A nanobody against a WYL domain-containing protein

The starting design is a 123-residue nanobody that lays its CDR2 and CDR3 loops against a WYL domain-containing protein from Leucobacter aridicollis. All structures and binding outcomes here come from computation, not experiment. Residues are numbered sequentially along each chain, without an antibody numbering scheme.

Target: MTAIDASVHRAETFDLATTWRGLADEAERRRTTVEVHARCAPSGLNVLQAAVGTTLRVEPAASDGRIPVSFHAPSEYGIAGHLAGLVEWLEITSPPSVRDHLARIGAALSQRYDPA

Starting nanobody: QVQLQESGGGLVQAGGSLRVSCAASGRTVSDFAMAWFRQAPGKEREFLAAMLFDDIPLYGDSVRGRFTISRDYAKNSVDLQLDGLRPEDTAVYYCAAAEEGIVVVDPEEYDYWGQGTQVTVSS

Backbone model:
Amino acid sequence: MTAIDASVHRAETFDLATTWRGLADEAERRRTTVEVHARCAPSGLNVLQAAVGTTLRVEPAASDGRIPVSFHAPSEYGIAGHLAGLVEWLEITSPPSVRDHLARIGAALSQRYDPA
Amino acid sequence: QVQLQESGGGLVQAGGSLRVSCAASGRTVSDFAMAWFRQAPGKEREFLAAMLFDDIPLYGDSVRGRFTISRDYAKNSVDLQLDGLRPEDTAVYYCAAAEEGIVVVDPEEYDYWGQGTQVTVSS
Repeated sequence: MTAIDASVHRAETFDLATTWRGLADEAERRRTTVEVHARCAPSGLNVLQAAVGTTLRVEPAASDGRIPVSFHAPSEYGIAGHLAGLVEWLEITSPPSVRDHLARIGAALSQRYDPA
Repeated sequence: QVQLQESGGGLVQAGGSLRVSCAASGRTVSDFAMAWFRQAPGKEREFLAAMLFDDIPLYGDSVRGRFTISRDYAKNSVDLQLDGLRPEDTAVYYCAAAEEGIVVVDPEEYDYWGQGTQVTVSS
């Protein structure tokens, strides 16, 4: 069994519907954030700015043309779902918990939609 | 060291256009992330647009689609074209520069500032 089985074990470790509502309530009350570090394609910076707003930090481009960035986002529980939609432009470098969550989402998507 | 001087402000009717310019002296504009902010009376400085390293433009939500930032290497300037101006765009417009990575919308992250140019939009 693959990582999609771990994702399907949502009652044990990750129940997306229940977890999202609980995390959103807790984040709103505590105002907790996580600092995310990533590498962004230049063409994705405006999309990223619109999505993450006032905390976006931008560094000079790396030699391969990618832009090192960081931003603060609500609790890491919720952030990976939103970041998965930006994968075309954005590669997360830290924290490991966000990267691991993205990997689980990717495995779940592959299991659901990839016929092999 | 870089010195920044804004120009191009003035009085314009609603719906009109202006072009504000930020000339840099001492260093080339390509060495910096350059940004435009504005400040209306009684308000905090508001991020408008940045020309990031390697000529990457970013825009604030309130001005996206109406303002255009550009870099002019011949004049060593960063310009902001202001189109579709409204009375609420009335403010002092400031140019700022940073040599290193920055939180783009945060005025405290920018090391160098011009003196500002007044833009007034009449209804």

In CDR3, the binder's I102 and V104 pair backbone to backbone with the target's V58 and L56, while its E109 forms a salt bridge with target R57. CDR2 covers the same target loop and the helical residues P42, L45, N46 and Q49. Each variant is compared with the template, the best design so far, and all mutations are in the binder.

The first variant, F53L with V103Y, has greatly diminished predicted binding. In the template, F53 rests on target E59 and P60, and V103 on target T55 and R57. The variant cannot be placed reliably, so the lost ring and the bulky tyrosine are both suspects.

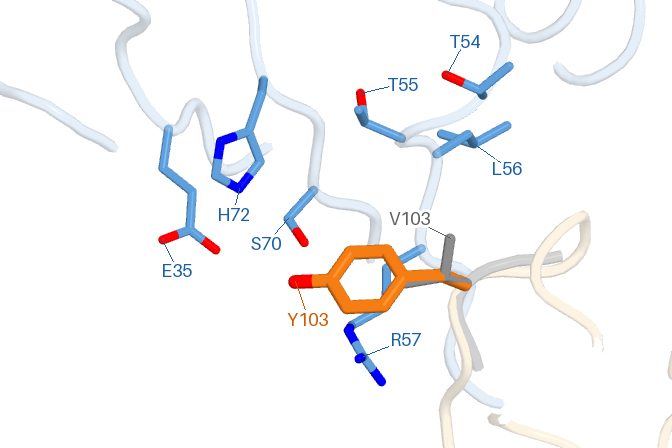
V103Y near target T55 and R57, overlaid on the template's pose, with the old side chain gray, the new one orange and target residues blue. These views use one predicted model apiece and draw its polar contacts as dashes; the text goes by what most predictions agree on, which may be fewer bonds.

The binder with Y59W should bind more avidly than the template. Tyrosine only grazes target N46 and Q49, whereas tryptophan packs against N46 and hydrogen-bonds to it through the backbone. The larger ring may seat this stretch of CDR2 closer to the helix. This variant becomes the template.

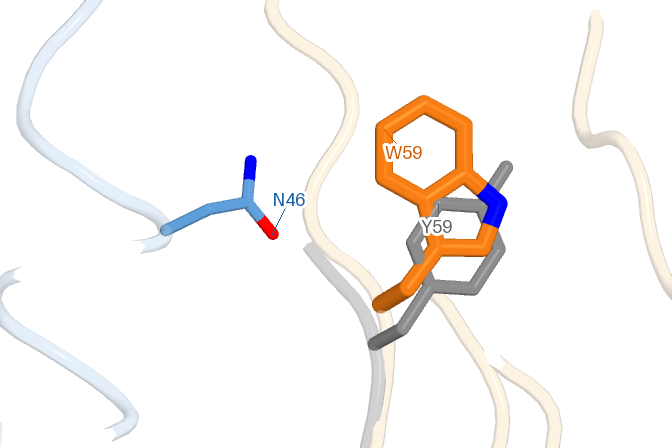
Y59W beside target N46.

With L58S, affinity will probably fall steeply. The leucine lies against target L45, N46 and Q49, and with serine no dependable pose emerges. A short, polar side chain presumably leaves this patch uncovered.

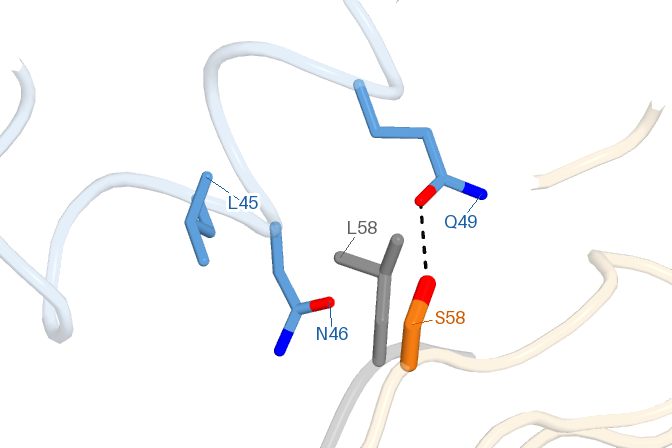
L58S with target L45, N46 and Q49.

Pairing D54S with L58F diminishes predicted binding. Serine, like aspartate, scarcely reaches target A61. Phenylalanine keeps target L45 and Q49 but trades N46 for L56. The binder's I56 picks up target L45, while W59 loses its hydrogen bond to N46. The rigid ring may displace its neighbor, though the serine could also contribute.

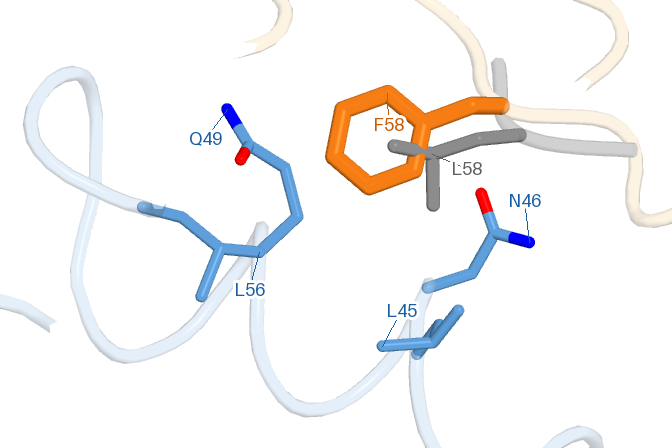
L58F among target L45, N46, Q49 and L56.

A binder carrying I56L and G101P should bind far less avidly, and its position is unresolved. In the template, I56 contacts target P42 and I67, and the G101 backbone bonds to target R57. Proline could distort that backbone, or leucine could fit poorly.

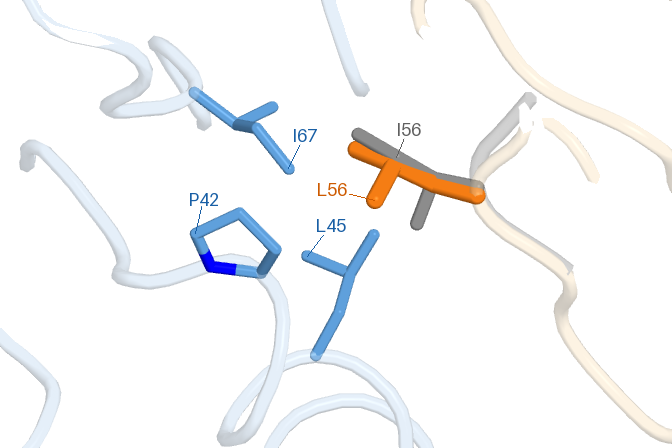
I56L near target P42, L45 and I67, superimposed on the template's pose.

With I56V and I102Y, affinity is likely to drop sharply. Valine keeps target P42 but exchanges I67 for L45. Tyrosine retains the backbone pairing with target V58 and adds packing there. These modest shifts do not explain so large a loss.

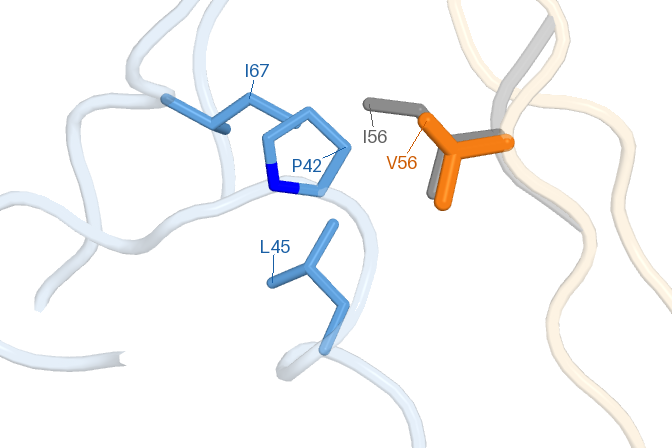
I56V with target P42, L45 and I67, the template overlaid on the new pose.

F53M with E109H severely weakens predicted binding and yields no credible complex. Methionine replaces the ring lying on target E59 and P60, and the largely neutral histidine cannot reproduce the salt bridge to target R57. Either loss could matter.

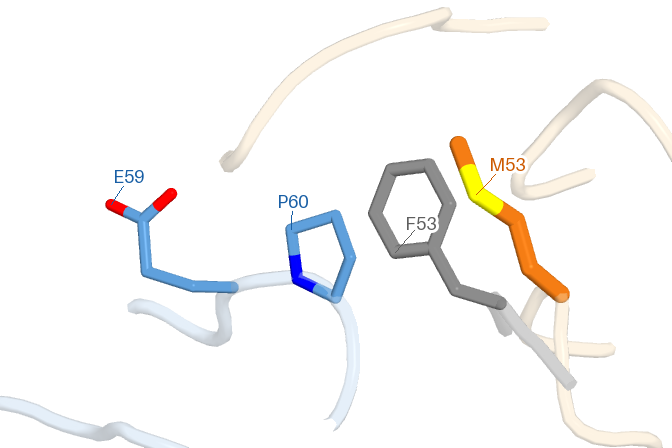
F53M beside target E59 and P60.

The variant with I102R and V105T should bind much less avidly than the template. I102 pairs with the backbone of target V58, and V105 touches target T54. No reliable pose remains, perhaps because arginine brings positive charge near target R57 or because threonine makes a nonpolar contact more polar.

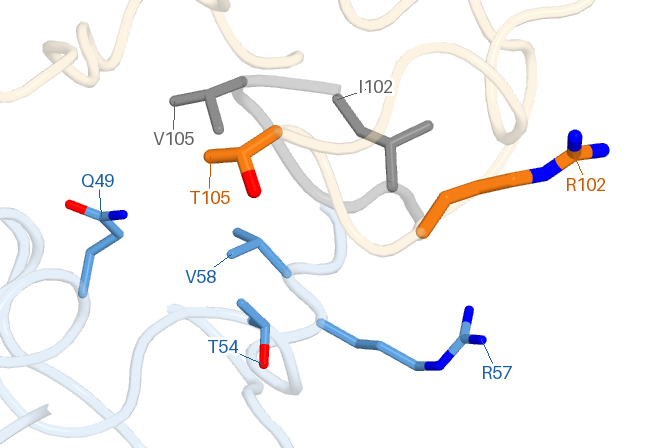
I102R and V105T with target Q49, T54, R57 and V58.

Given F53N and D54W, affinity will probably plummet. Asparagine removes the aromatic cover from target E59 and P60, while tryptophan adds bulk where aspartate just brushes target A61. With no trustworthy placement, their effects cannot be separated.

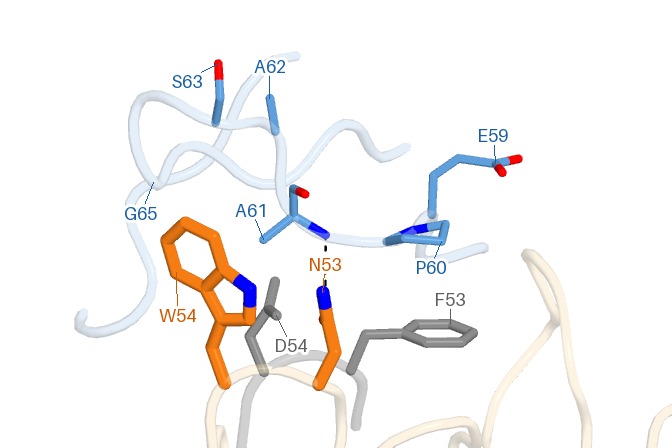
F53N and D54W near target E59, P60 and A61.

W59Y with V103S strongly reduces predicted binding and leaves the pose uncertain. The reversion removes the tryptophan on target N46, and serine replaces the valine on target T55 and R57. Since the starting design docks with Y59, the serine probably accounts for the lost pose.

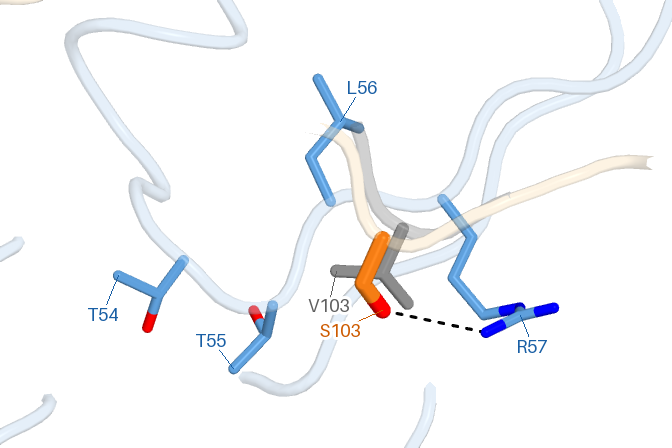
V103S beside target T55 and R57.

The binder with D54E and V103L should bind less avidly. Glutamate packs on target A61 and bonds to its backbone, leucine adds target L56 to T55 and R57, and the binder's I56 gains target L45. However, G101 loses its hydrogen bond to target R57. The added contacts may come at the expense of CDR3's fit.

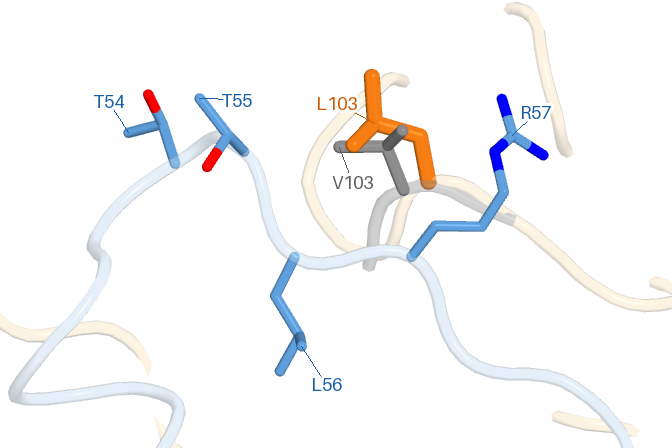
V103L with target T55, L56 and R57.

With D54I and W59H, a large decrease in affinity is expected, and no convincing pose is found. Isoleucine puts a nonpolar group at the rim near target A61, while histidine offers target N46 less surface than tryptophan. Neither is tested alone.

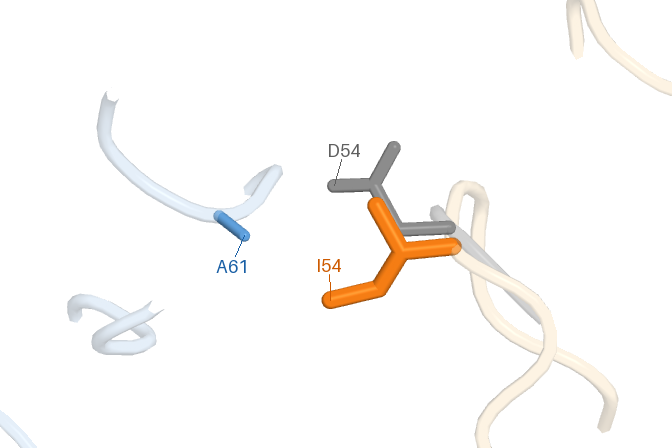
D54I near target A61, overlaid on the template's pose.

Combining F53L with V103A greatly diminishes predicted binding, again without a settled pose. Both mutations shrink side chains that cover the target loop, at E59 and P60 and at T55 and R57 respectively. F53L is shared with the first variant, which is suggestive but does not isolate it.

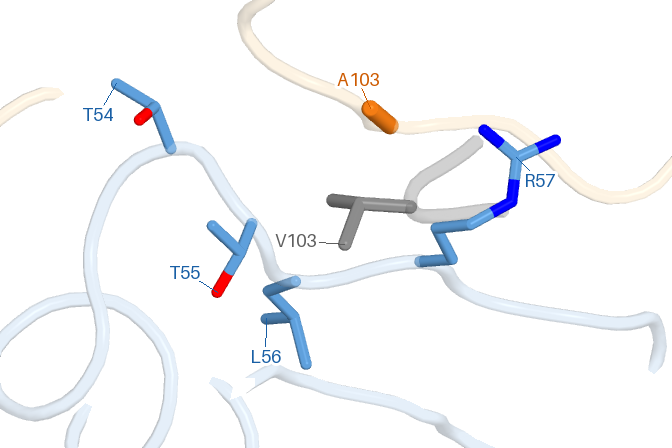
V103A beside target T55 and R57.

A binder with F53W and V105L should bind more avidly than the template. Tryptophan keeps target E59 and P60 and extends to V58, while leucine keeps target T54 and reaches Q49. The pose shifts, and the binder's G101 gains a backbone hydrogen bond to target E59. Larger hydrophobic groups appear to cover the site more fully, and both are carried forward.

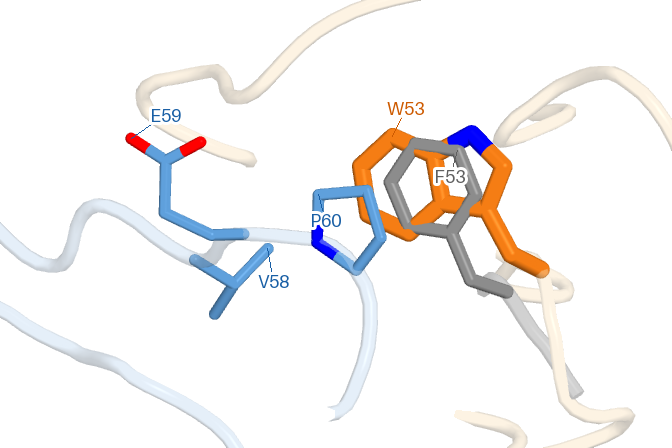
F53W with target V58, E59 and P60, the template overlaid on the new pose.

With L58M and I102V, affinity will probably increase. Methionine keeps target L45 and Q49 but gives up N46, and valine preserves the backbone pairing with target V58. No new contact accounts for the gain, although a flexible methionine may settle more easily against the helix. The pair joins the template.

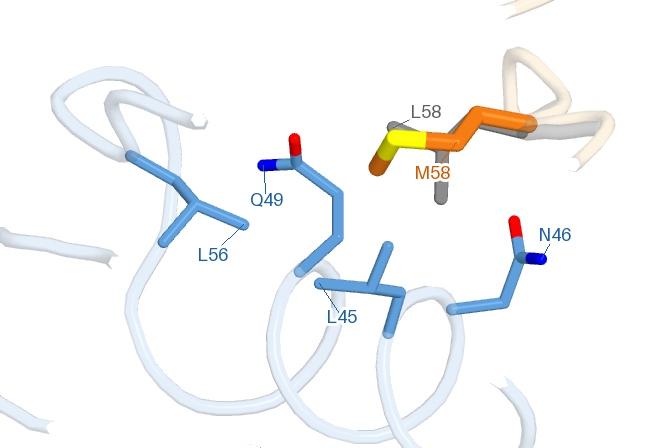
L58M among target L45, N46, Q49 and L56.

L52G sharply lowers predicted binding and leaves no dependable pose. Leucine packs on target V58, so glycine probably opens a gap there and may also loosen CDR2.

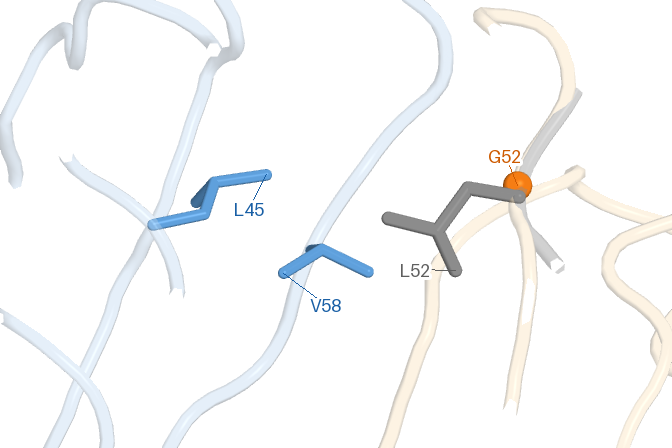
L52G near target L45 and V58, superimposed on the template's pose.

The best design overall carries F53W, L58M, Y59W, I102V and V105L. It is predicted to bind far better than the start, with moderate confidence in the modelled interface.

Final nanobody: QVQLQESGGGLVQAGGSLRVSCAASGRTVSDFAMAWFRQAPGKEREFLAAMLWDDIPMWGDSVRGRFTISRDYAKNSVDLQLDGLRPEDTAVYYCAAAEEGVVVLDPEEYDYWGQGTQVTVSS

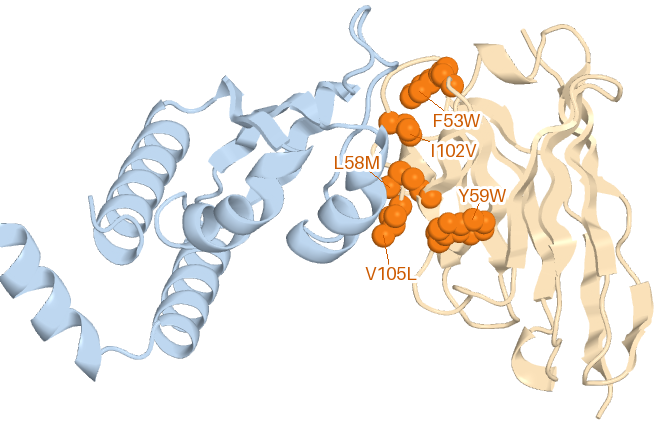
The final complex, with the target pale blue, the binder pale orange and side chains that differ from the start as orange spheres.

Against this target, the predictions favor backbone pairing from binder positions 102 and 104 to target V58 and L56, surrounded by hydrophobic cover. In CDR2, that means leucine at 52 on target V58, tryptophan at 53 over target V58 to P60, and isoleucine at 56 on target P42 and I67. Along the target helix, they favor methionine or leucine at binder position 58 and tryptophan at 59. In CDR3, the preferred design has valines at 102 to 104 and leucine at 105, and keeps G101 and E109 bonded to target R57.

The clearest things to avoid are glycine at binder position 52 and serine at 58. Less certainly, because the mutations come in pairs, the predictions disfavor nonaromatic residues at 53, replacing D54 or V103, proline at 101, large side chains at 102 and removing the acid at 109.